The target is a putative nickel-responsive regulator from bacteria.

Target sequence: MGIVRFGVSMDEELLARFDADIVRRGYANRSEAIRDLIRERLVREEWRAGEEVVGVITLVYDHHVRNLEARITDIQHDHHHRVISTMHIHLDRDNCLEIIAVRGKGAEIAELASKLIGLKGVRHGRLTATTTGKALA

Starting minibinder sequence: GKFYDISVRYYNPETGKDETIKIKLPLPNKEYKFYTPYGTYFVLSLDENGNLKVKVYDKDGKLLAEF

Here is the predicted structure of the unmutated complex.
């Protein structure tokens, strides 16, 4: 399939803020940034439609918190059918980084991420999602 | 530089069980890539000071996360 061109109009101040943001993010031009936004929106629609998606859950946590590491492991075991792989890194004396690749329906992955991120002792947590299907052009 | 002990746990469909791979990153500027079964992949490297950098990419090579 080919490339399609289209125009948009919007408030001048909004566009100026968008341009500043995309420079900060390292995009070469508006078209690259807009394509990524559209892809992200379509990934969210797959989540709403209940399609299977792939995601990454990232946690930074204090490994000295009693039972926290065991709780993280137990939650992953309770959702083992959705956990593809887990990378565990001892960043330093106090911090562990857990990177969990997951697959499943978006709502189920979001629930798993919420359980992990909400544990006391988790300092940072994020769920990043992508698609399991054909690449979006 | 620093050494990082890394554990990667994944499900092995041939055995039906979880397996664990242990990796050490001792060398500056050397990259290691780990691919999940769905194409999402991790790139691990050490900077000039020996500090760990982790980048996570989607199957199309788009950067999803960086530490």

Every structure and binding outcome here comes from computer prediction, not measurement.

## Design 1: Phe42→Ala

Q: The starting binder has no reliable placement on the target, so its contacts are unknown. What does Phe42→Ala in its fourth strand do?

A: It gives a poorer predicted binder. The aromatic ring is gone, but with placement still uncertain, no contact explains the result.

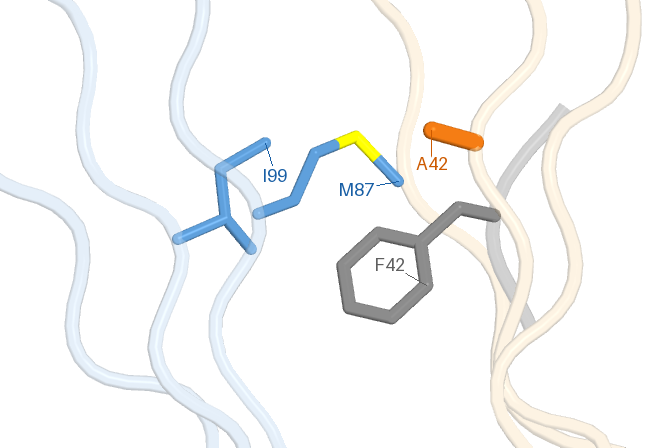
Phe42→Ala near target Met87 and Ile99, with the old side chain gray, the new one orange and target residues blue. Dashes in these pictures mark polar contacts in a single prediction; only those that persist from model to model count as bonds in the text.

## Design 2: Leu44→Lys, Leu52→Ser

Q: How do Leu44→Lys and Leu52→Ser fare in strands 4 and 5, where neither leucine has a known partner?

A: The design is a poorer predicted binder, again without a dependable placement. Trading hydrophobic side chains for polar ones may remove useful packing surface.

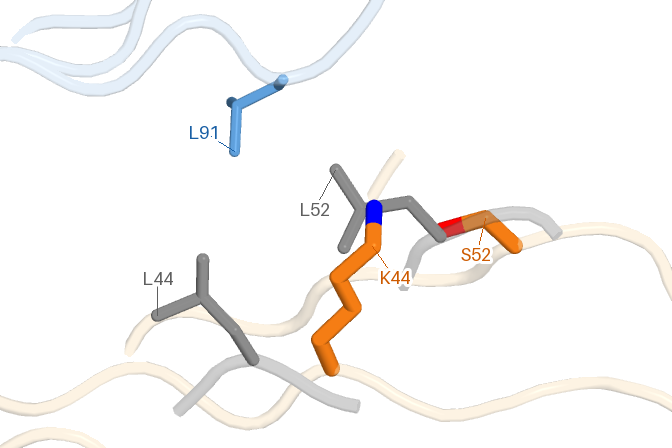
Leu44→Lys and Leu52→Ser near target Leu91, with the old binder overlaid on the new pose.

## Design 3: Lys62→Met

Q: What follows from Lys62→Met, which removes a charge from a binder loop with no established contacts?

A: Predicted binding is about the same. Met62 rests against target Arg39 to no evident benefit, and the starting sequence remains the working design.

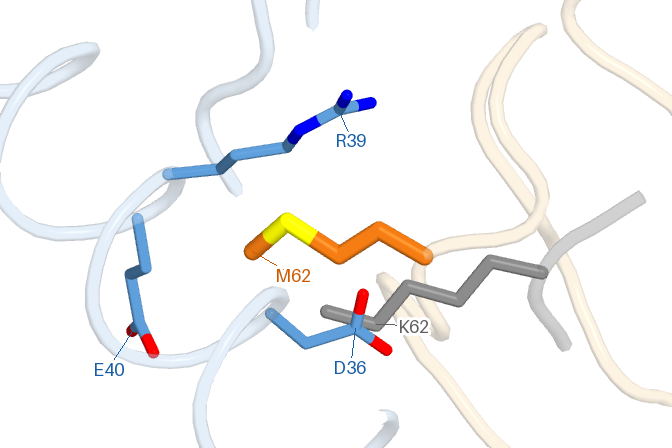
Lys62→Met near target Asp36, Arg39 and Glu40.

## Design 4: Leu52→Tyr, Val56→Leu, Phe67→Gln

Q: Leu52→Tyr and Val56→Leu in strand 5 accompany Phe67→Gln in strand 6, all at positions without known partners. What happens?

A: This is a better predicted binder and becomes the working design. Tyr52 hydrogen-bonds to target Thr58 and lies against it and Leu97, while Leu56 meets target Val54. Gln67 hydrogen-bonds to the target's Thr58 and Thr128 and to its backbone at Val56 and Arg126. These polar bonds plausibly fix the binder's position, though no substitution can take sole credit.

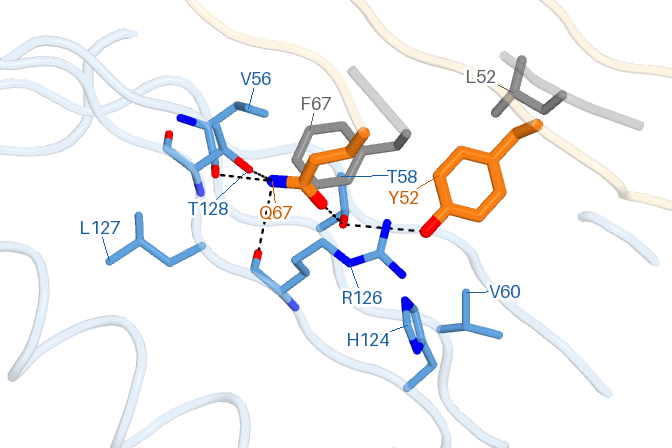
Phe67→Gln and Leu52→Tyr near target Val56, Thr58, Arg126 and Thr128, with the old binder overlaid on the new pose.

## Design 5: Ser7→Ala, Leu64→Ile

Q: In strand 1, Ser7 pairs backbone to backbone with target His88; in strand 6, Leu64 touches target Val54 and Thr130. What do Ser7→Ala and Leu64→Ile do?

A: They make a poorer predicted binder. Those contacts survive, and binder Arg9 adds packing against target Thr86, so the contacts leave the decline unexplained.

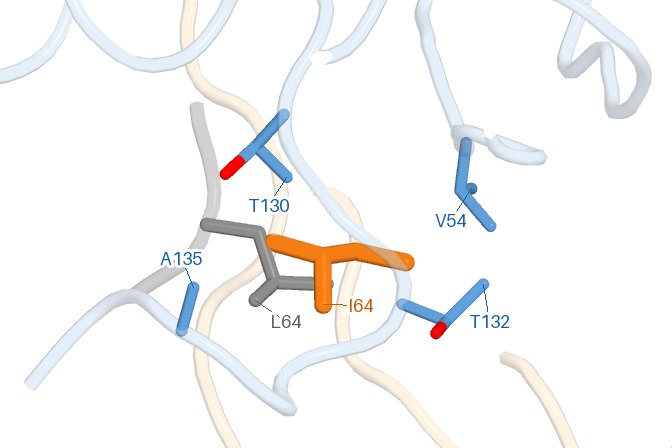
Leu64→Ile near target Val54 and Thr130.

## Design 6: Arg9→Val, Lys62→Met, Gln67→Met

Q: Binder Arg9 hydrogen-bonds to target Gln76 and the Thr86 backbone, Lys62 grazes target Thr132, and Gln67 holds its polar network. How do Arg9→Val, Lys62→Met and Gln67→Met fare?

A: The result is a far poorer predicted binder with no reliable placement. Methionine cannot reproduce glutamine's hydrogen bonds, a likely cause, although the other substitutions may contribute.

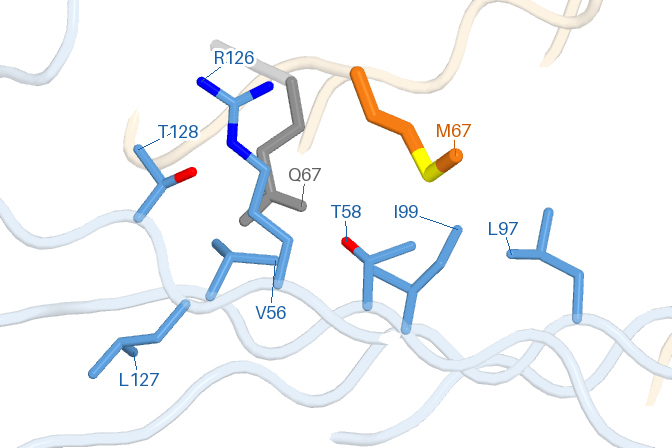
Gln67→Met near target Val56, Thr58, Arg126 and Thr128.

## Design 7: Phe42→Ile, Tyr52→Leu, Lys53→Arg

Q: Binder Phe42 touches target Met87 and Ala101, Tyr52 engages target Thr58 and Leu97, and binder Lys53 has no consistent partner. What comes of Phe42→Ile, Tyr52→Leu and Lys53→Arg?

A: A far poorer predicted binder emerges, its position uncertain. Losing tyrosine's ring and hydroxyl may be responsible, but this design cannot separate the substitutions.

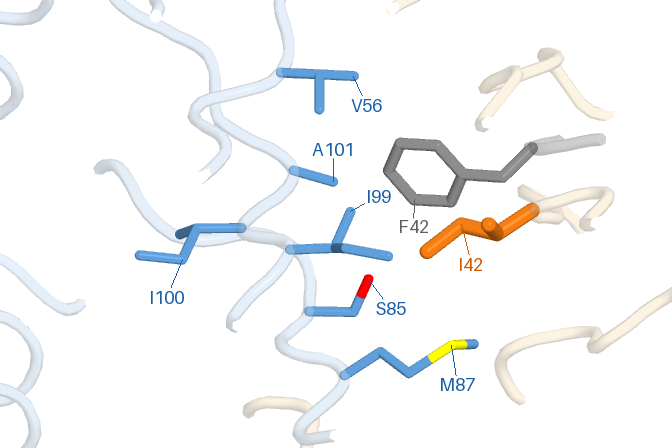
Phe42→Ile near target Met87, Ile99 and Ala101.

## Design 8: Arg9→His, Phe42→Ile

Q: Binder Arg9 bonds to target Gln76 and Thr86, and Phe42 meets target Met87 and Ala101. What if Arg9→His accompanies Phe42→Ile?

A: The pair makes a better predicted binder, and both enter the working design. His9 keeps only the backbone bond to Thr86, and Ile42 keeps only Met87. Binder Leu44 gains target Ile99, while binder Leu46 leaves target Ile89. The sheet may settle more comfortably, through either substitution or both.

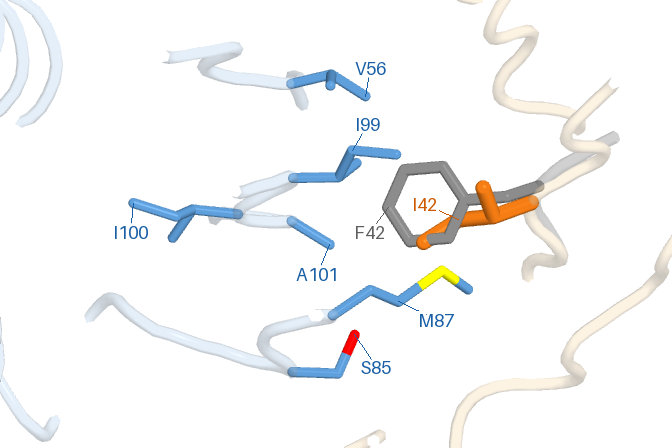
Phe42→Ile beside target Met87, Ile99 and Ala101.

## Design 9: Ser7→Gly, Phe34→Tyr, Ala65→Leu

Q: Binder Ser7 pairs with target His88, Phe34 in strand 3 covers target Ser85 and Met87, and Ala65 in strand 6 meets target Thr128. What do Ser7→Gly, Phe34→Tyr and Ala65→Leu produce?

A: They produce a far poorer predicted binder. Gly7 and Tyr34 keep their partners, and Leu65 adds target Gly55, Val56 and Ala129. However, binder Leu56 loses target Gly55, and Gln67 loses its bond to the target's Arg126 backbone. The larger leucine may displace its neighbors, and glycine may loosen strand 1.

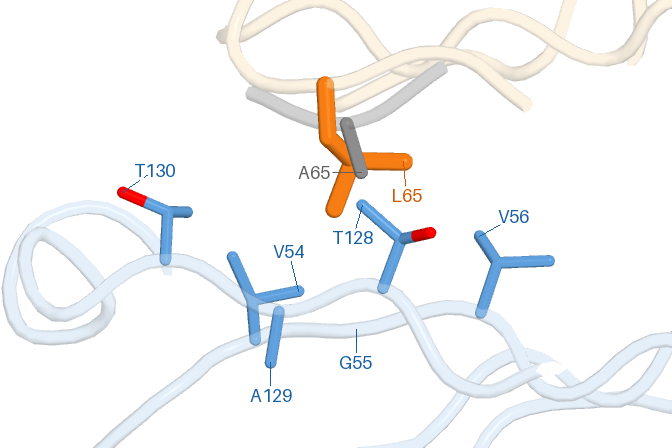
Ala65→Leu near target Gly55, Val56, Thr128 and Ala129.

## Design 10: Ile42→Leu

Q: Binder Ile42 rests on target Met87. What does moving its branch point with Ile42→Leu do?

A: It yields a better predicted binder and is carried forward. Leu42 touches target Met87 and Ala101, while binder Leu56 loses target Val54. Leucine's shape may fit better here, but reaching Ala101 is an incomplete explanation, since phenylalanine reaches it too.

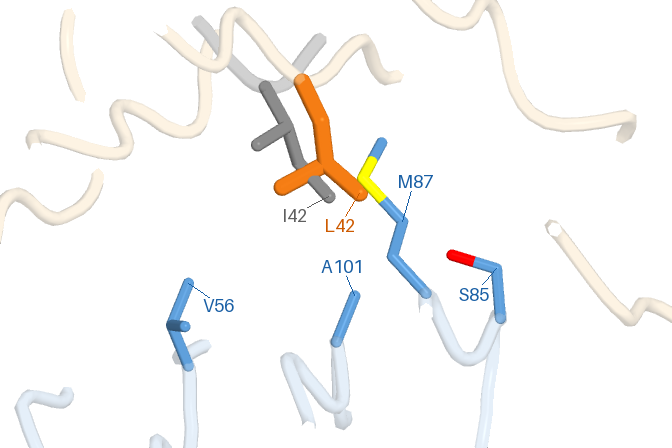
Ile42→Leu near target Met87 and Ala101.

## Design 11: Tyr32→Phe

Q: Tyr32 in binder strand 3 also lies against target Met87. How does Tyr32→Phe, which removes its hydroxyl, fare?

A: It is a poorer predicted binder. Phe32 still touches Met87, so the contacts do not reveal what the hydroxyl contributes.

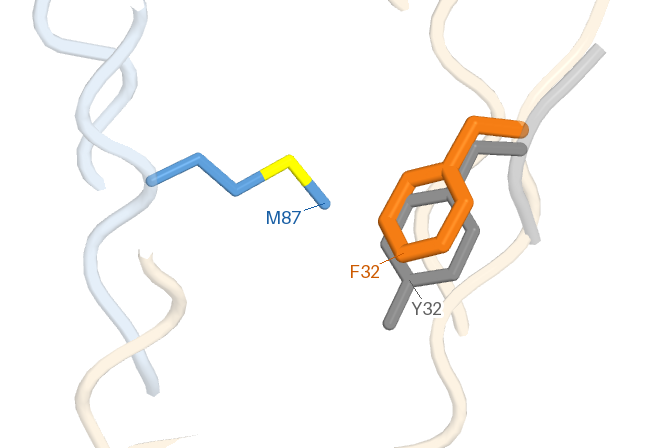
Tyr32→Phe near target Met87.

## Design 12: Gln67→Tyr

Q: Binder Gln67 hydrogen-bonds with target Val56, Thr58, Arg126 and Thr128. What is the effect of Gln67→Tyr?

A: This substitution alone gives a far poorer predicted binder that cannot be placed reliably. A bulky ring probably cannot stand in for an amide that donates and accepts hydrogen bonds in a confined space.

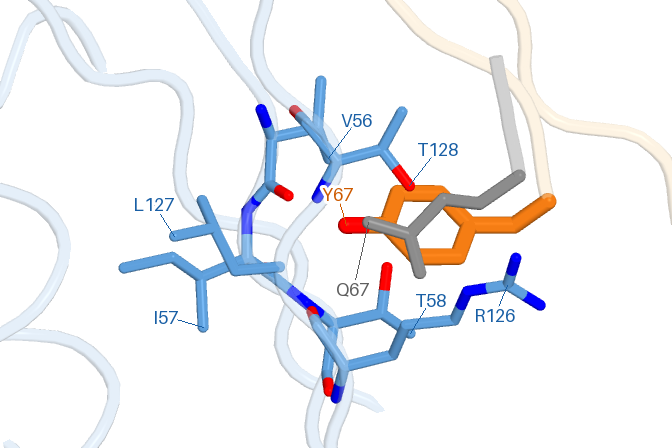
Gln67→Tyr near target Val56, Thr58, Arg126 and Thr128, with the variant overlaid on the earlier pose.

## Design 13: Thr40→Leu

Q: Thr40 in binder strand 4 only brushes target Ile84. What does Thr40→Leu do?

A: It makes a better predicted binder and joins the working design. Leu40 reaches target Leu136 in a loop. A longer, nonpolar side chain seems to suit this spot, although that particular contact may not be the reason.

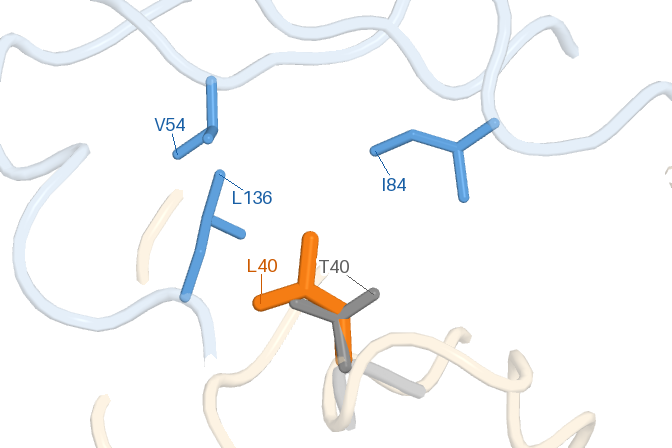
Thr40→Leu near target Val54, Ile84 and Leu136.

## Design 14: Tyr11→Trp, Tyr32→Ile

Q: Tyr11 in binder strand 1 grazes target Ile84, and Tyr32 touches target Met87. How do Tyr11→Trp and Tyr32→Ile fare?

A: Together they give a far poorer predicted binder. Trp11 still only grazes Ile84, Ile32 has no consistent partner, and binder Leu40 loses target Leu136. Removing a ring from beside Met87 is a plausible cause, though not an isolated one.

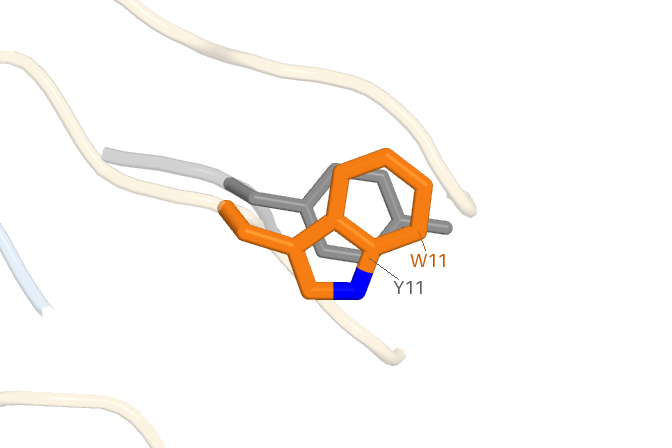
Tyr11→Trp, with no target residue near enough to be drawn.

## Design 15: Val8→Ile, Gln67→Thr

Q: Val8 in binder strand 1 touches target Met87, and Gln67 bonds around target Thr58 and Thr128. What follows from Val8→Ile and Gln67→Thr?

A: The design is a far poorer predicted binder. Ile8 retains Met87, but Thr67 scarcely reaches glutamine's partners, suggesting that length matters alongside polarity. Packing also shifts: binder Leu46 and Val54 gain target Leu91 and Val56, while binder Phe34 and Leu44 lose target Ser85 and Ile99.

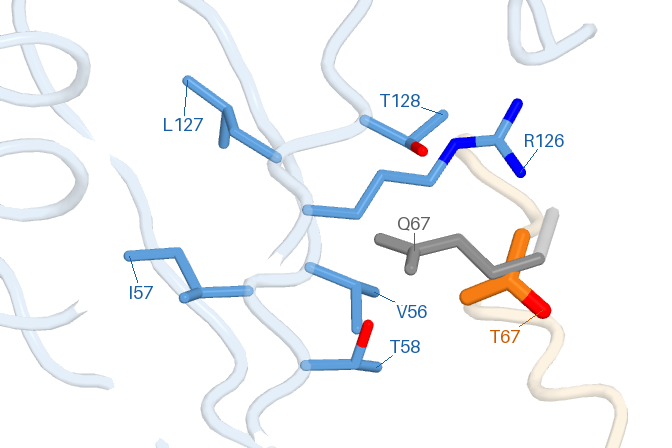
Gln67→Thr near target Val56, Thr58, Arg126 and Thr128.

## Design 16: Asp5→Phe, Leu42→Met

Q: Asp5 in binder strand 1 skims target His88, Ile89 and His90, while Leu42 now rests on target Met87. What do Asp5→Phe and Leu42→Met do?

A: They make a far poorer predicted binder. Phe5 still only skims those residues, Met42 adds target Ala101, and binder Leu40 loses target Leu136. A poorly buried ring or the more flexible methionine could be responsible.

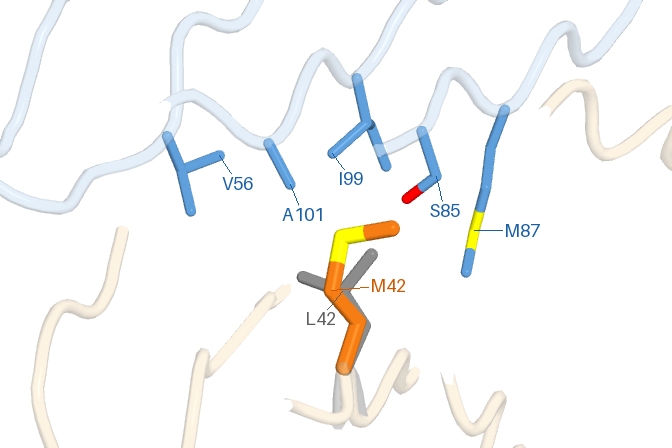
Leu42→Met near target Met87 and Ala101.

## Design 17: Leu42→Ile

Q: With Leu40 present in the binder, what does Leu42→Ile do at the contact with target Met87?

A: It gives a comparable predicted binder, so the working design keeps Leu42. Ile42 retains Met87, and Leu40 loses target Leu136 without evident cost. The preference between the two isomers apparently depends on their surroundings.

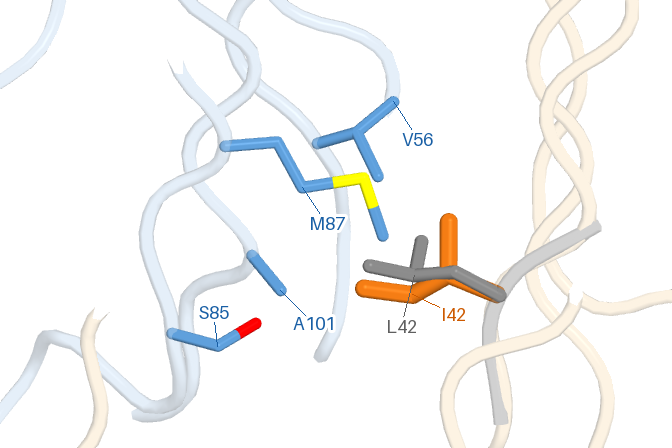
Leu42→Ile near target Met87 and Ala101.

## Design 18: Tyr52→Glu

Q: Binder Tyr52 lies across target Thr58, Val60 and Leu97. What happens with Tyr52→Glu?

A: A far poorer predicted binder results. Glu52 keeps Thr58 and Leu97 but misses Val60. Binder Gln67 loses its packing against target Thr58 and its bond to the Arg126 backbone, and binder Phe34 leaves target Ser85. A charge probably suits this largely nonpolar patch badly and disturbs the neighboring network.

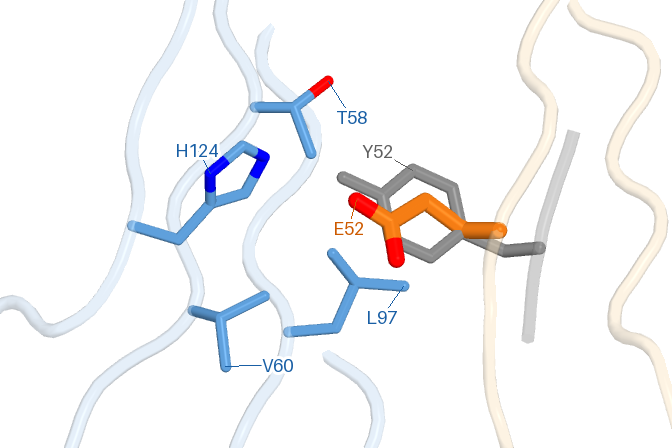
Tyr52→Glu near target Thr58, Val60 and Leu97.

## What the target wants

Design 13 is the best overall and a far better predicted binder than the start. It carries Arg9→His, Thr40→Leu, Phe42→Leu, Leu52→Tyr, Val56→Leu and Phe67→Gln.

Final sequence: GKFYDISVHYYNPETGKDETIKIKLPLPNKEYKFYTPYGLYLVLSLDENGNYKVKLYDKDGKLLAEQ

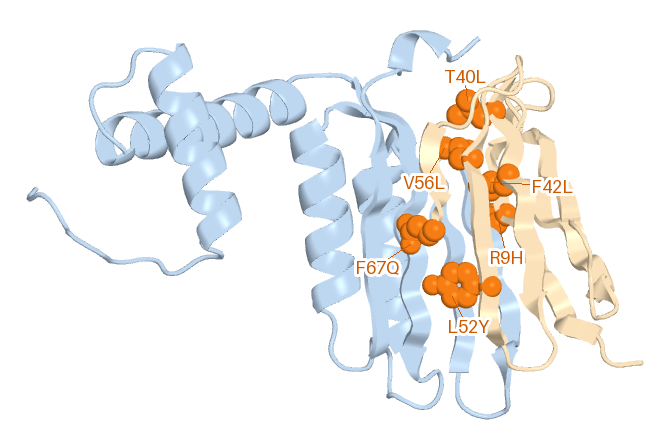
The final complex, with the target pale blue, the binder pale orange and side chains that differ from the start as orange spheres.

The predictions favor a binder whose first strand pairs with target His88 and Thr86 through the backbone at positions 7 and 9. Beside that pairing, they favor hydrophobic cover: binder Val8, Tyr32, Phe34 and Leu42 surround target Met87, while binder Tyr4, Ile6 and Leu44 meet target Ile89. Position 32 does best with tyrosine, 40 with leucine, and 42 with leucine or isoleucine.

Around target Thr58, they favor tyrosine at binder position 52 and glutamine at 67, whose amide reaches both threonine hydroxyls and backbone groups. They argue against replacing either, especially with a charge at 52 or a ring at 67. More tentatively, since these come only in combinations, they disfavor phenylalanine at 5, glycine at 7, loss of the ring at 32 and extra bulk at 65.